# Fitting an antibody Fv to a Pseudomonas DUF6957 protein

This site on a Pseudomonas DUF6957 domain-containing protein mixes hydrophobic helical surfaces with acidic side chains and a charged loop. A binder must cover the nonpolar patches while leaving the nearby charges access to water or a partner. All structures and binding effects described here are computed, not measured.

Target: MKKSNVTDTELLGDLFYGAAHIVGGSRLADDELISVASDTFKERHFCVVRHWMLLDVLPPPSIEQDIKAQGLETTILFAQLMVFDSQNKHRPGESVLSGYQRDLDGCIFESKDTLYILAGRGARKHVSVPAVAALHEYLLGLVK

Starting Fv: VH: QITLKESGPTLVKPTQTLTLTCTFSGFGDKLSIIDVSWIRQPPGKALEWLASIRGEDLEFYNPSLKSRLTVTKDTSKNQVVLTMTNMDPVDTATYYCARDLVILGGYWGQGTLVTVSS VL: DIQMTQSPSSLSTSVGDRVTITCRASQDIYKYLAWYQQKPGKAPKLLIYDANKLASGVASRFSGSGSGTDFTFTISSLQPEDVATYFCQQYYSLPLTFGQGTKLEIK

H: and L: mark the binder's heavy and light chains, and unprefixed residues belong to the target. Numbering is sequential along each chain. Each mutant is made from and compared with the reference, the best design so far.

## H:S32I + H:E59S

If H:S32I + H:E59S is applied, predicted binding falls sharply. In the reference, H:Ser32 makes no lasting contact and H:Glu59 forms a backbone hydrogen bond to Gln70. The mutant cannot be placed reliably, so the cause is unclear.

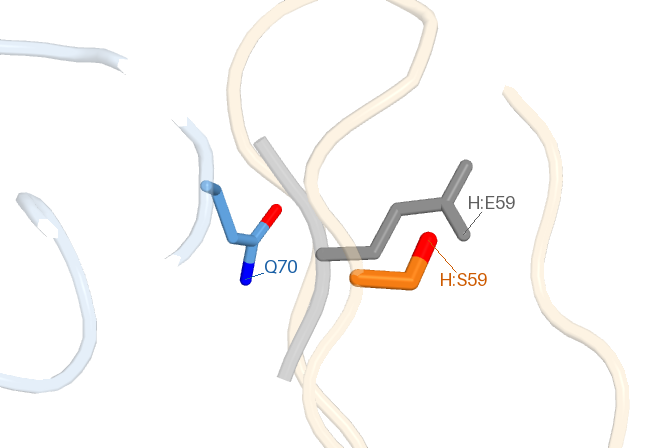
H:E59S near Gln70, overlaid on the reference pose, with the old side chain gray, the new one orange and target residues blue. Each close-up shows one of several predicted models, with close polar atoms joined by dashes; a bond that most other predictions lack is treated as absent in the text.

## H:I34V + H:V102L

With H:I34V + H:V102L applied, binding is expected to be roughly maintained. H:Val34 gains packing against Leu140, while H:Leu102 gives up Val129 and only grazes Ile63, which also loses its packing with L:Leu94. These effects may cancel.

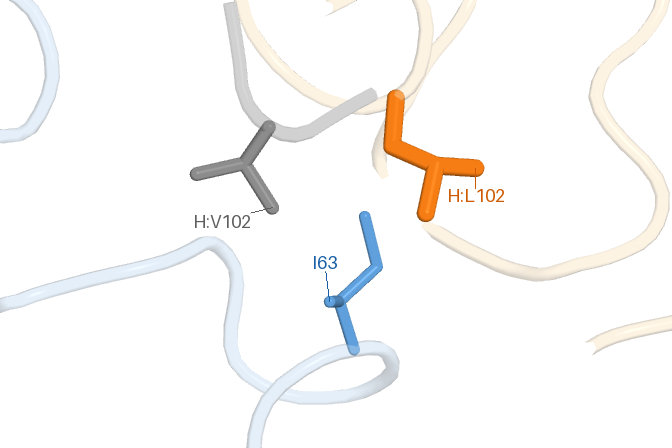
H:V102L near Ile63, with the reference overlaid on the new pose.

## H:E56N + H:F60W

With H:E56N + H:F60W in place, the target is predicted to be engaged about as well as by the reference. H:Asn56 loses hydrogen bonds to Ser111 and the Lys112 backbone, perhaps offset by less repulsion from Asp113. H:Trp60 keeps an aromatic ring against Ile67.

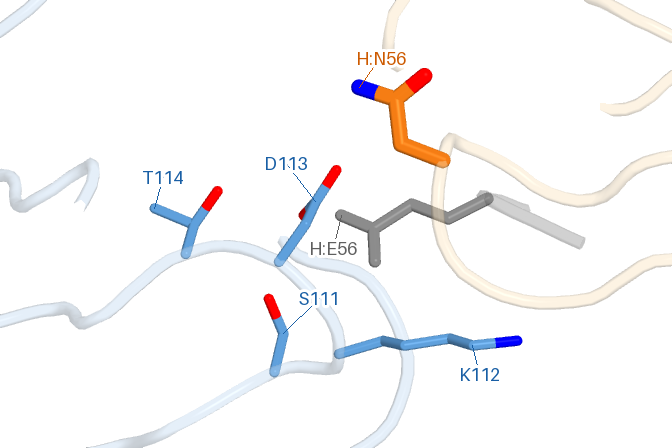
H:E56N beside Ser111, Lys112, Asp113 and Thr114.

## H:L58T + L:S93Y

Following H:L58T + L:S93Y, the Fv is expected to bind about as tightly as the reference. H:Leu58 nestles among Ile67, Gln70, Leu72 and Tyr100. In a shifted pose, threonine keeps only Tyr100 but hydrogen-bonds to its backbone. L:Tyr93 meets Ser62 and H:Asp29 pairs with Arg91, possibly compensating.

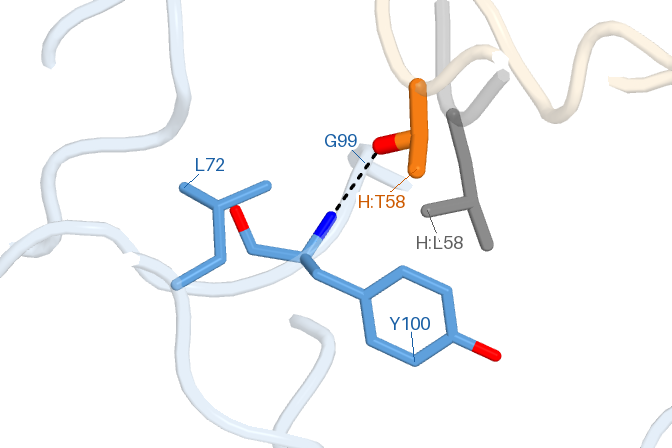
H:L58T near Leu72, Gly99 and Tyr100, with the reference overlaid on the new pose.

## H:L101Y + L:L54Y

Per the model, H:L101Y + L:L54Y probably leaves affinity about the same. H:Tyr101 loses the leucine's contacts with Val129 and Ala133, while L:Tyr54 still rests on Asn5. That leucine may contribute little.

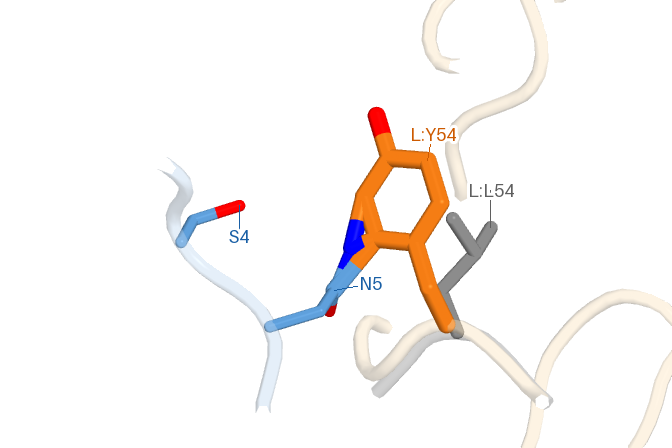
L:L54Y beside Ser4 and Asn5.

## H:D57G + L:K53S

If H:D57G + L:K53S is applied, predicted binding stays about flat. The salt bridge from H:Asp57 to Lys112 gives way to a backbone hydrogen bond, suggesting that the charge pair is replaceable. Neither L:Lys53 nor L:Ser53 makes steady contact.

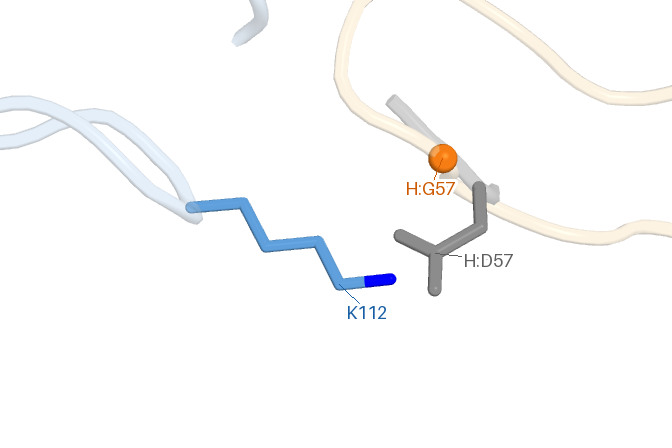
H:D57G beside Lys112.

## H:K30N + H:F60R

With H:K30N + H:F60R applied, computed binding is reduced, and no dependable pose emerges. H:Lys30 has no stable contact to lose, whereas H:Phe60 lies against Asp66 and Ile67. Arginine could pair with the acid but may cover the isoleucine poorly.

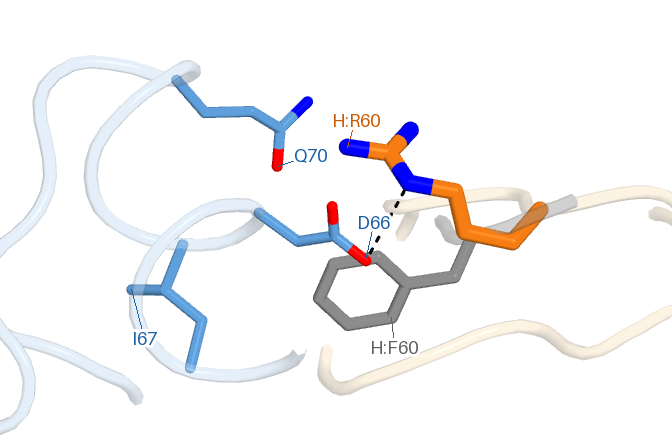
H:F60R near Asp66, Ile67 and Gln70.

## H:E59Q + H:I103Q

With H:E59Q + H:I103Q in place, modelled engagement is far worse and the pose is uncertain. H:Ile103 covers Pro60 and Ile63, nonpolar partners that may suit an amide poorly. H:Gln59 could in principle keep the backbone bond to Gln70, but may share the blame.

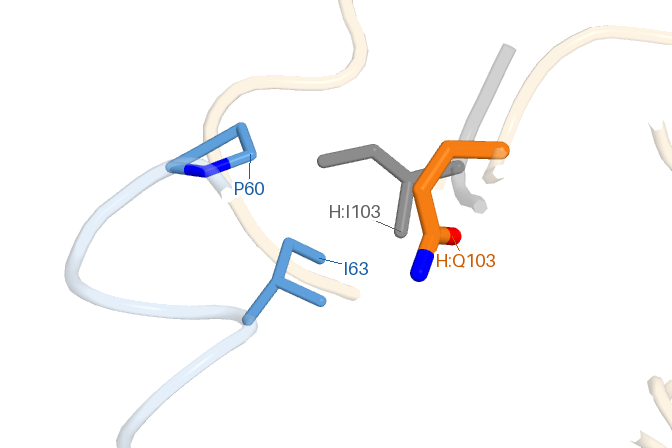
H:I103Q near Pro60 and Ile63.

## H:I33V + H:I103F

Following H:I33V + H:I103F, the Fv is predicted to bind far less tightly, without a reliable pose. Valine may fall short of Leu97 and Leu140, which H:Ile33 reaches, and phenylalanine may crowd Pro60 and Ile63. Staying hydrophobic does not guarantee a fit.

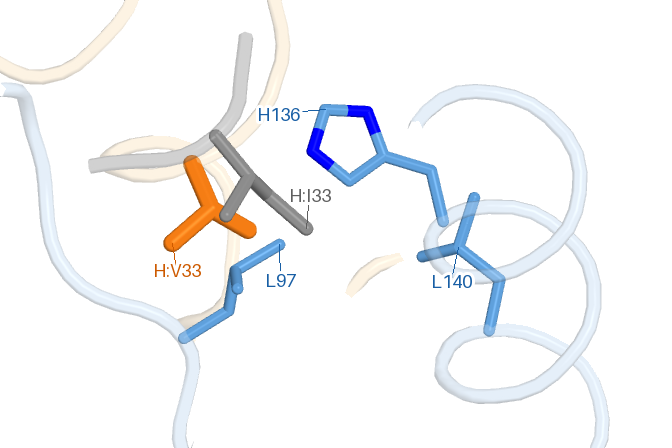
H:I33V near Leu97, His136 and Leu140.

## H:R54Y + H:L101V

Per the model, H:R54Y + H:L101V probably boosts affinity greatly, and this mutant becomes the reference. H:Val101 keeps Val129 and Ala133 and adds Val132 and His136, while H:Tyr54 only brushes Tyr100, where arginine packs. The compact valine may seat better against the helix, although neither change is tested alone.

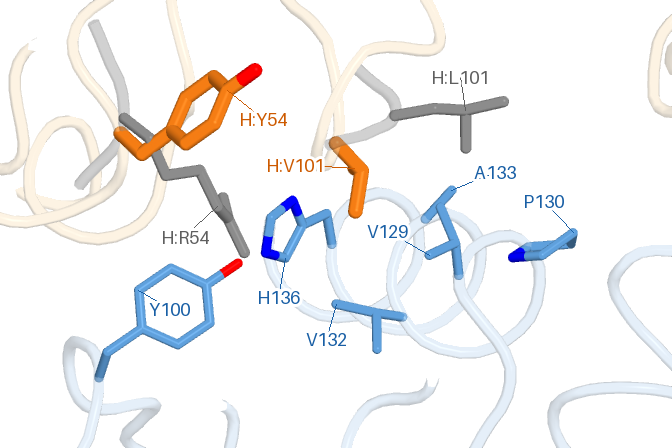
H:R54Y + H:L101V with Tyr100, Val129, Val132, Ala133 and His136.

## H:I33L + L:L94D

If H:I33L + L:L94D is applied, predicted binding drops steeply. The Fv adopts a different pose, in which H:Leu33 loses the packing with Leu97 and the backbone bond to His136. L:Asp94 exchanges faint contacts with Ile63 and Asp66 for a salt bridge to Arg121, apparently too little to compensate.

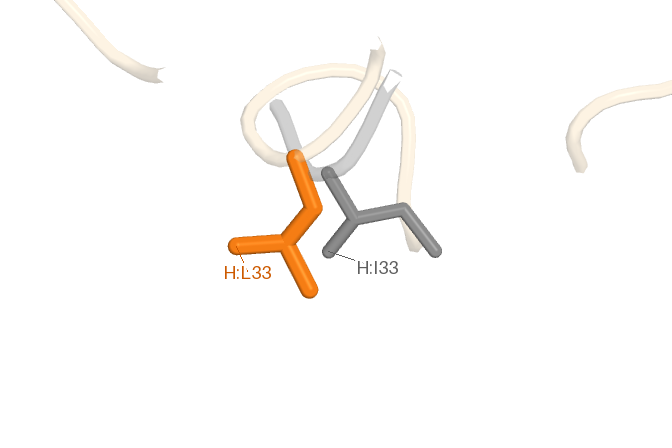
H:I33L, with the reference overlaid on the new pose.

## H:D35I + H:D57P

With H:D35I + H:D57P applied, binding is expected to be greatly reduced, and the pose is unresolved. H:Asp35 skims His136 and H:Asp57 pairs with Lys112. Since H:Gly57 is tolerated, proline's backbone constraint or the new H:Ile35 seems a likelier cause than the lost salt bridge.

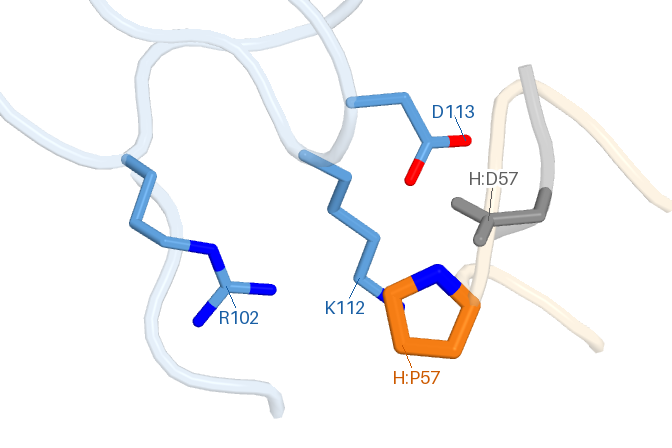
H:D57P near Arg102, Lys112 and Asp113, overlaid on the reference pose.

## H:E59K + L:Y92D

With H:E59K + L:Y92D in place, the target is predicted to be engaged better, and both changes carry forward. H:Lys59 retains the backbone bond to Gln70, and L:Asp92, like the tyrosine, makes only glancing contacts. Elsewhere, H:Lys30 bonds to the Leu139 backbone and H:Ile33 meets Leu140, but H:Glu56 loses its bonds to Ser111 and Lys112. The contacts do not clearly explain the gain.

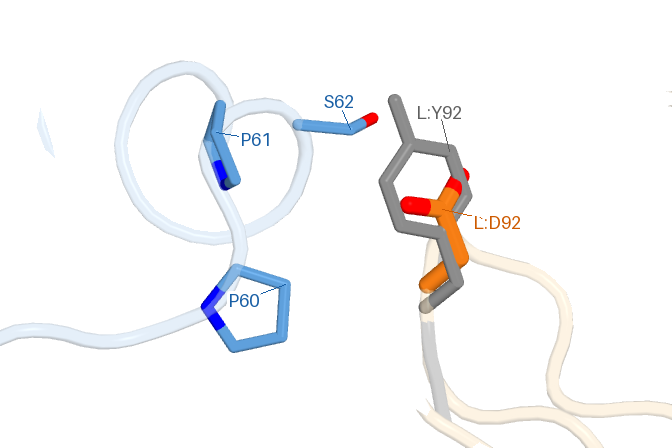
L:Y92D near Pro60, Pro61 and Ser62.

## H:I34W + L:Y32G

Following H:I34W + L:Y32G, the Fv is expected to bind much less tightly and cannot be placed with confidence. Glycine removes the ring covering Pro60 and Pro61, while tryptophan may be too bulky where H:Ile34 meets Leu140. Either could be responsible.

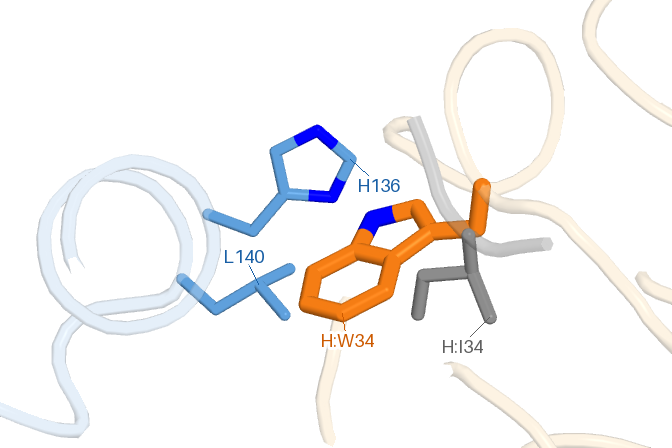
H:I34W near His136 and Leu140, overlaid on the reference pose.

## H:Y54D + H:G106Y

Per the model, H:Y54D + H:G106Y probably raises affinity, making this mutant the reference. Neither old residue holds a steady contact. H:Tyr106 now lies against Ala133, H:Asp54 grazes Tyr100, and H:Glu56 regains its bonds to Ser111 and Lys112. Both added helix coverage and restored loop bonds may help.

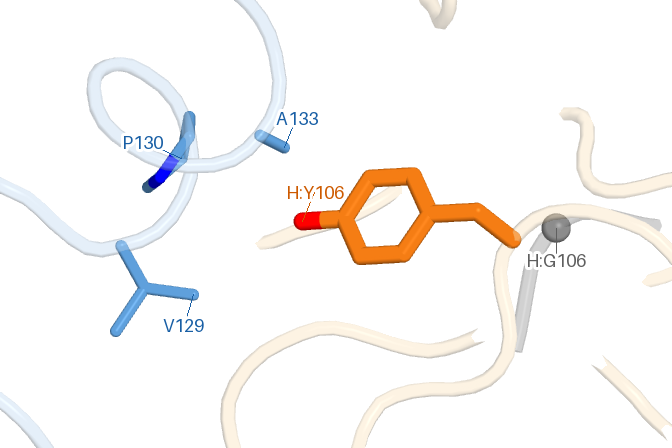
H:G106Y near Val129, Pro130 and Ala133.

## H:E56H + H:F60K

If H:E56H + H:F60K is applied, computed binding falls far below the reference. H:His56 trades hydrogen bonds with Ser111, Lys112 and Asp113 for bonds to the Leu97 and Gly99 backbones. H:Lys60 scarcely reaches Asp66 or Ile67, and H:Leu58 also loses Ile67. As with H:Arg60, poor coverage of that isoleucine is a plausible cost.

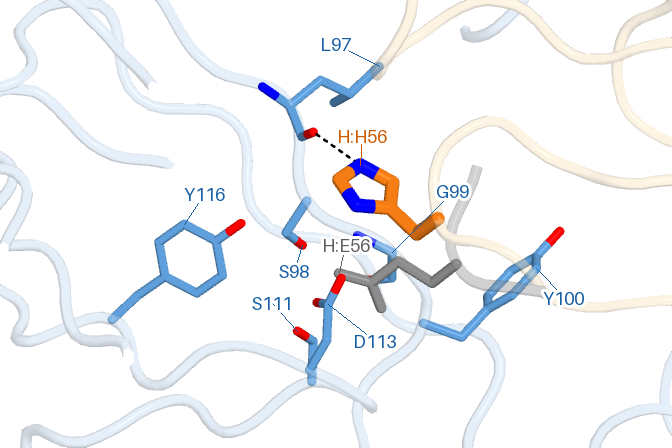
H:E56H near Leu97, Ser98, Gly99, Ser111 and Asp113.

## H:L58Q + L:Y49M

With H:L58Q + L:Y49M applied, predicted binding is strongly reduced. The pose shifts, H:Gln58 loses Tyr100, and the salt bridge from H:Arg99 to Glu137 breaks, although L:Met49 keeps Pro130 and adds Ala133. Unlike the tolerated threonine, glutamine sets a polar side chain against Ile67 and Leu72 without gaining a hydrogen bond, which may be costly.

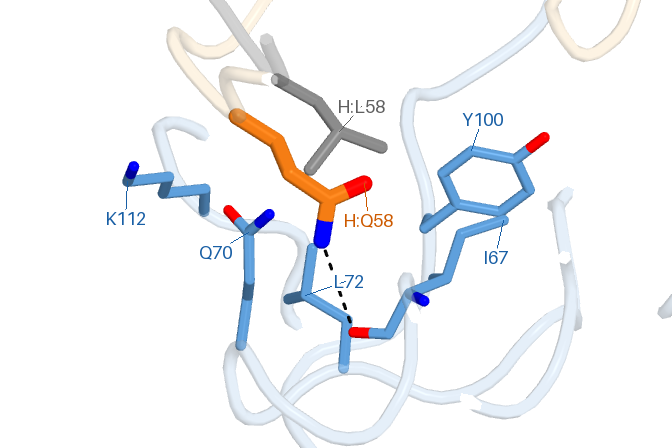
H:L58Q among Ile67, Gln70, Leu72 and Tyr100.

## The final design and what the target wants

The best design is the H:Y54D + H:G106Y mutant. It differs from the start by H:R54D + H:E59K + H:L101V + H:G106Y + L:Y92D and is predicted to bind far better, with a confidently modelled interface.

Final Fv: VH: QITLKESGPTLVKPTQTLTLTCTFSGFGDKLSIIDVSWIRQPPGKALEWLASIDGEDLKFYNPSLKSRLTVTKDTSKNQVVLTMTNMDPVDTATYYCARDVVILGYYWGQGTLVTVSS VL: DIQMTQSPSSLSTSVGDRVTITCRASQDIYKYLAWYQQKPGKAPKLLIYDANKLASGVASRFSGSGSGTDFTFTISSLQPEDVATYFCQQYDSLPLTFGQGTKLEIK

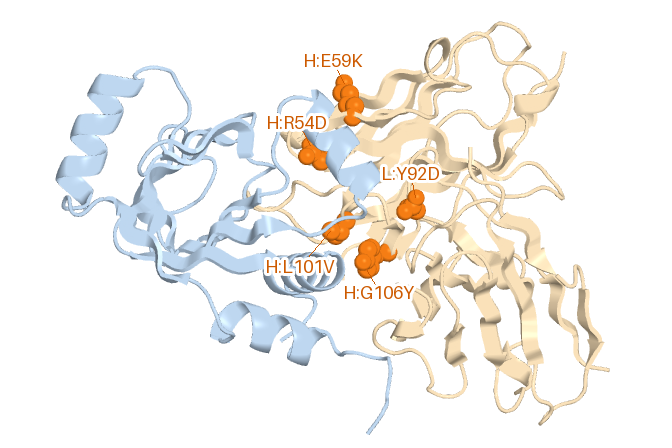
The final complex, with the target pale blue, the binder pale orange and side chains that differ from the start as orange spheres.

Because changes come in pairs, preferences at single positions are inferences. The predictions favor close nonpolar coverage from Val129 to Leu140, using compact H:Val101 and H:Val102, aromatic H:Tyr106 and a modest aliphatic residue such as H:Ile34, with H:Arg99 pairing with Glu137. Around Ile67 they favor H:Leu58 and an aromatic ring such as H:Phe60, and over Pro60 and Pro61 the ring of L:Tyr32. The loop around Lys112 takes hydrogen bonds from H:Glu56 and H:Asp57, though neither charge appears essential. H:Asp54, H:Lys59 and L:Asp92 accompany gains without a clear side-chain role.

The predictions argue against a positive charge in place of H:Phe60, glutamine for H:Leu58, proline for H:Asp57, a bulky replacement for H:Ile34, and even hydrophobic substitutes for H:Ile33 or H:Ile103. Overall, they favor side chains shaped to the nonpolar patches over additional charge pairs.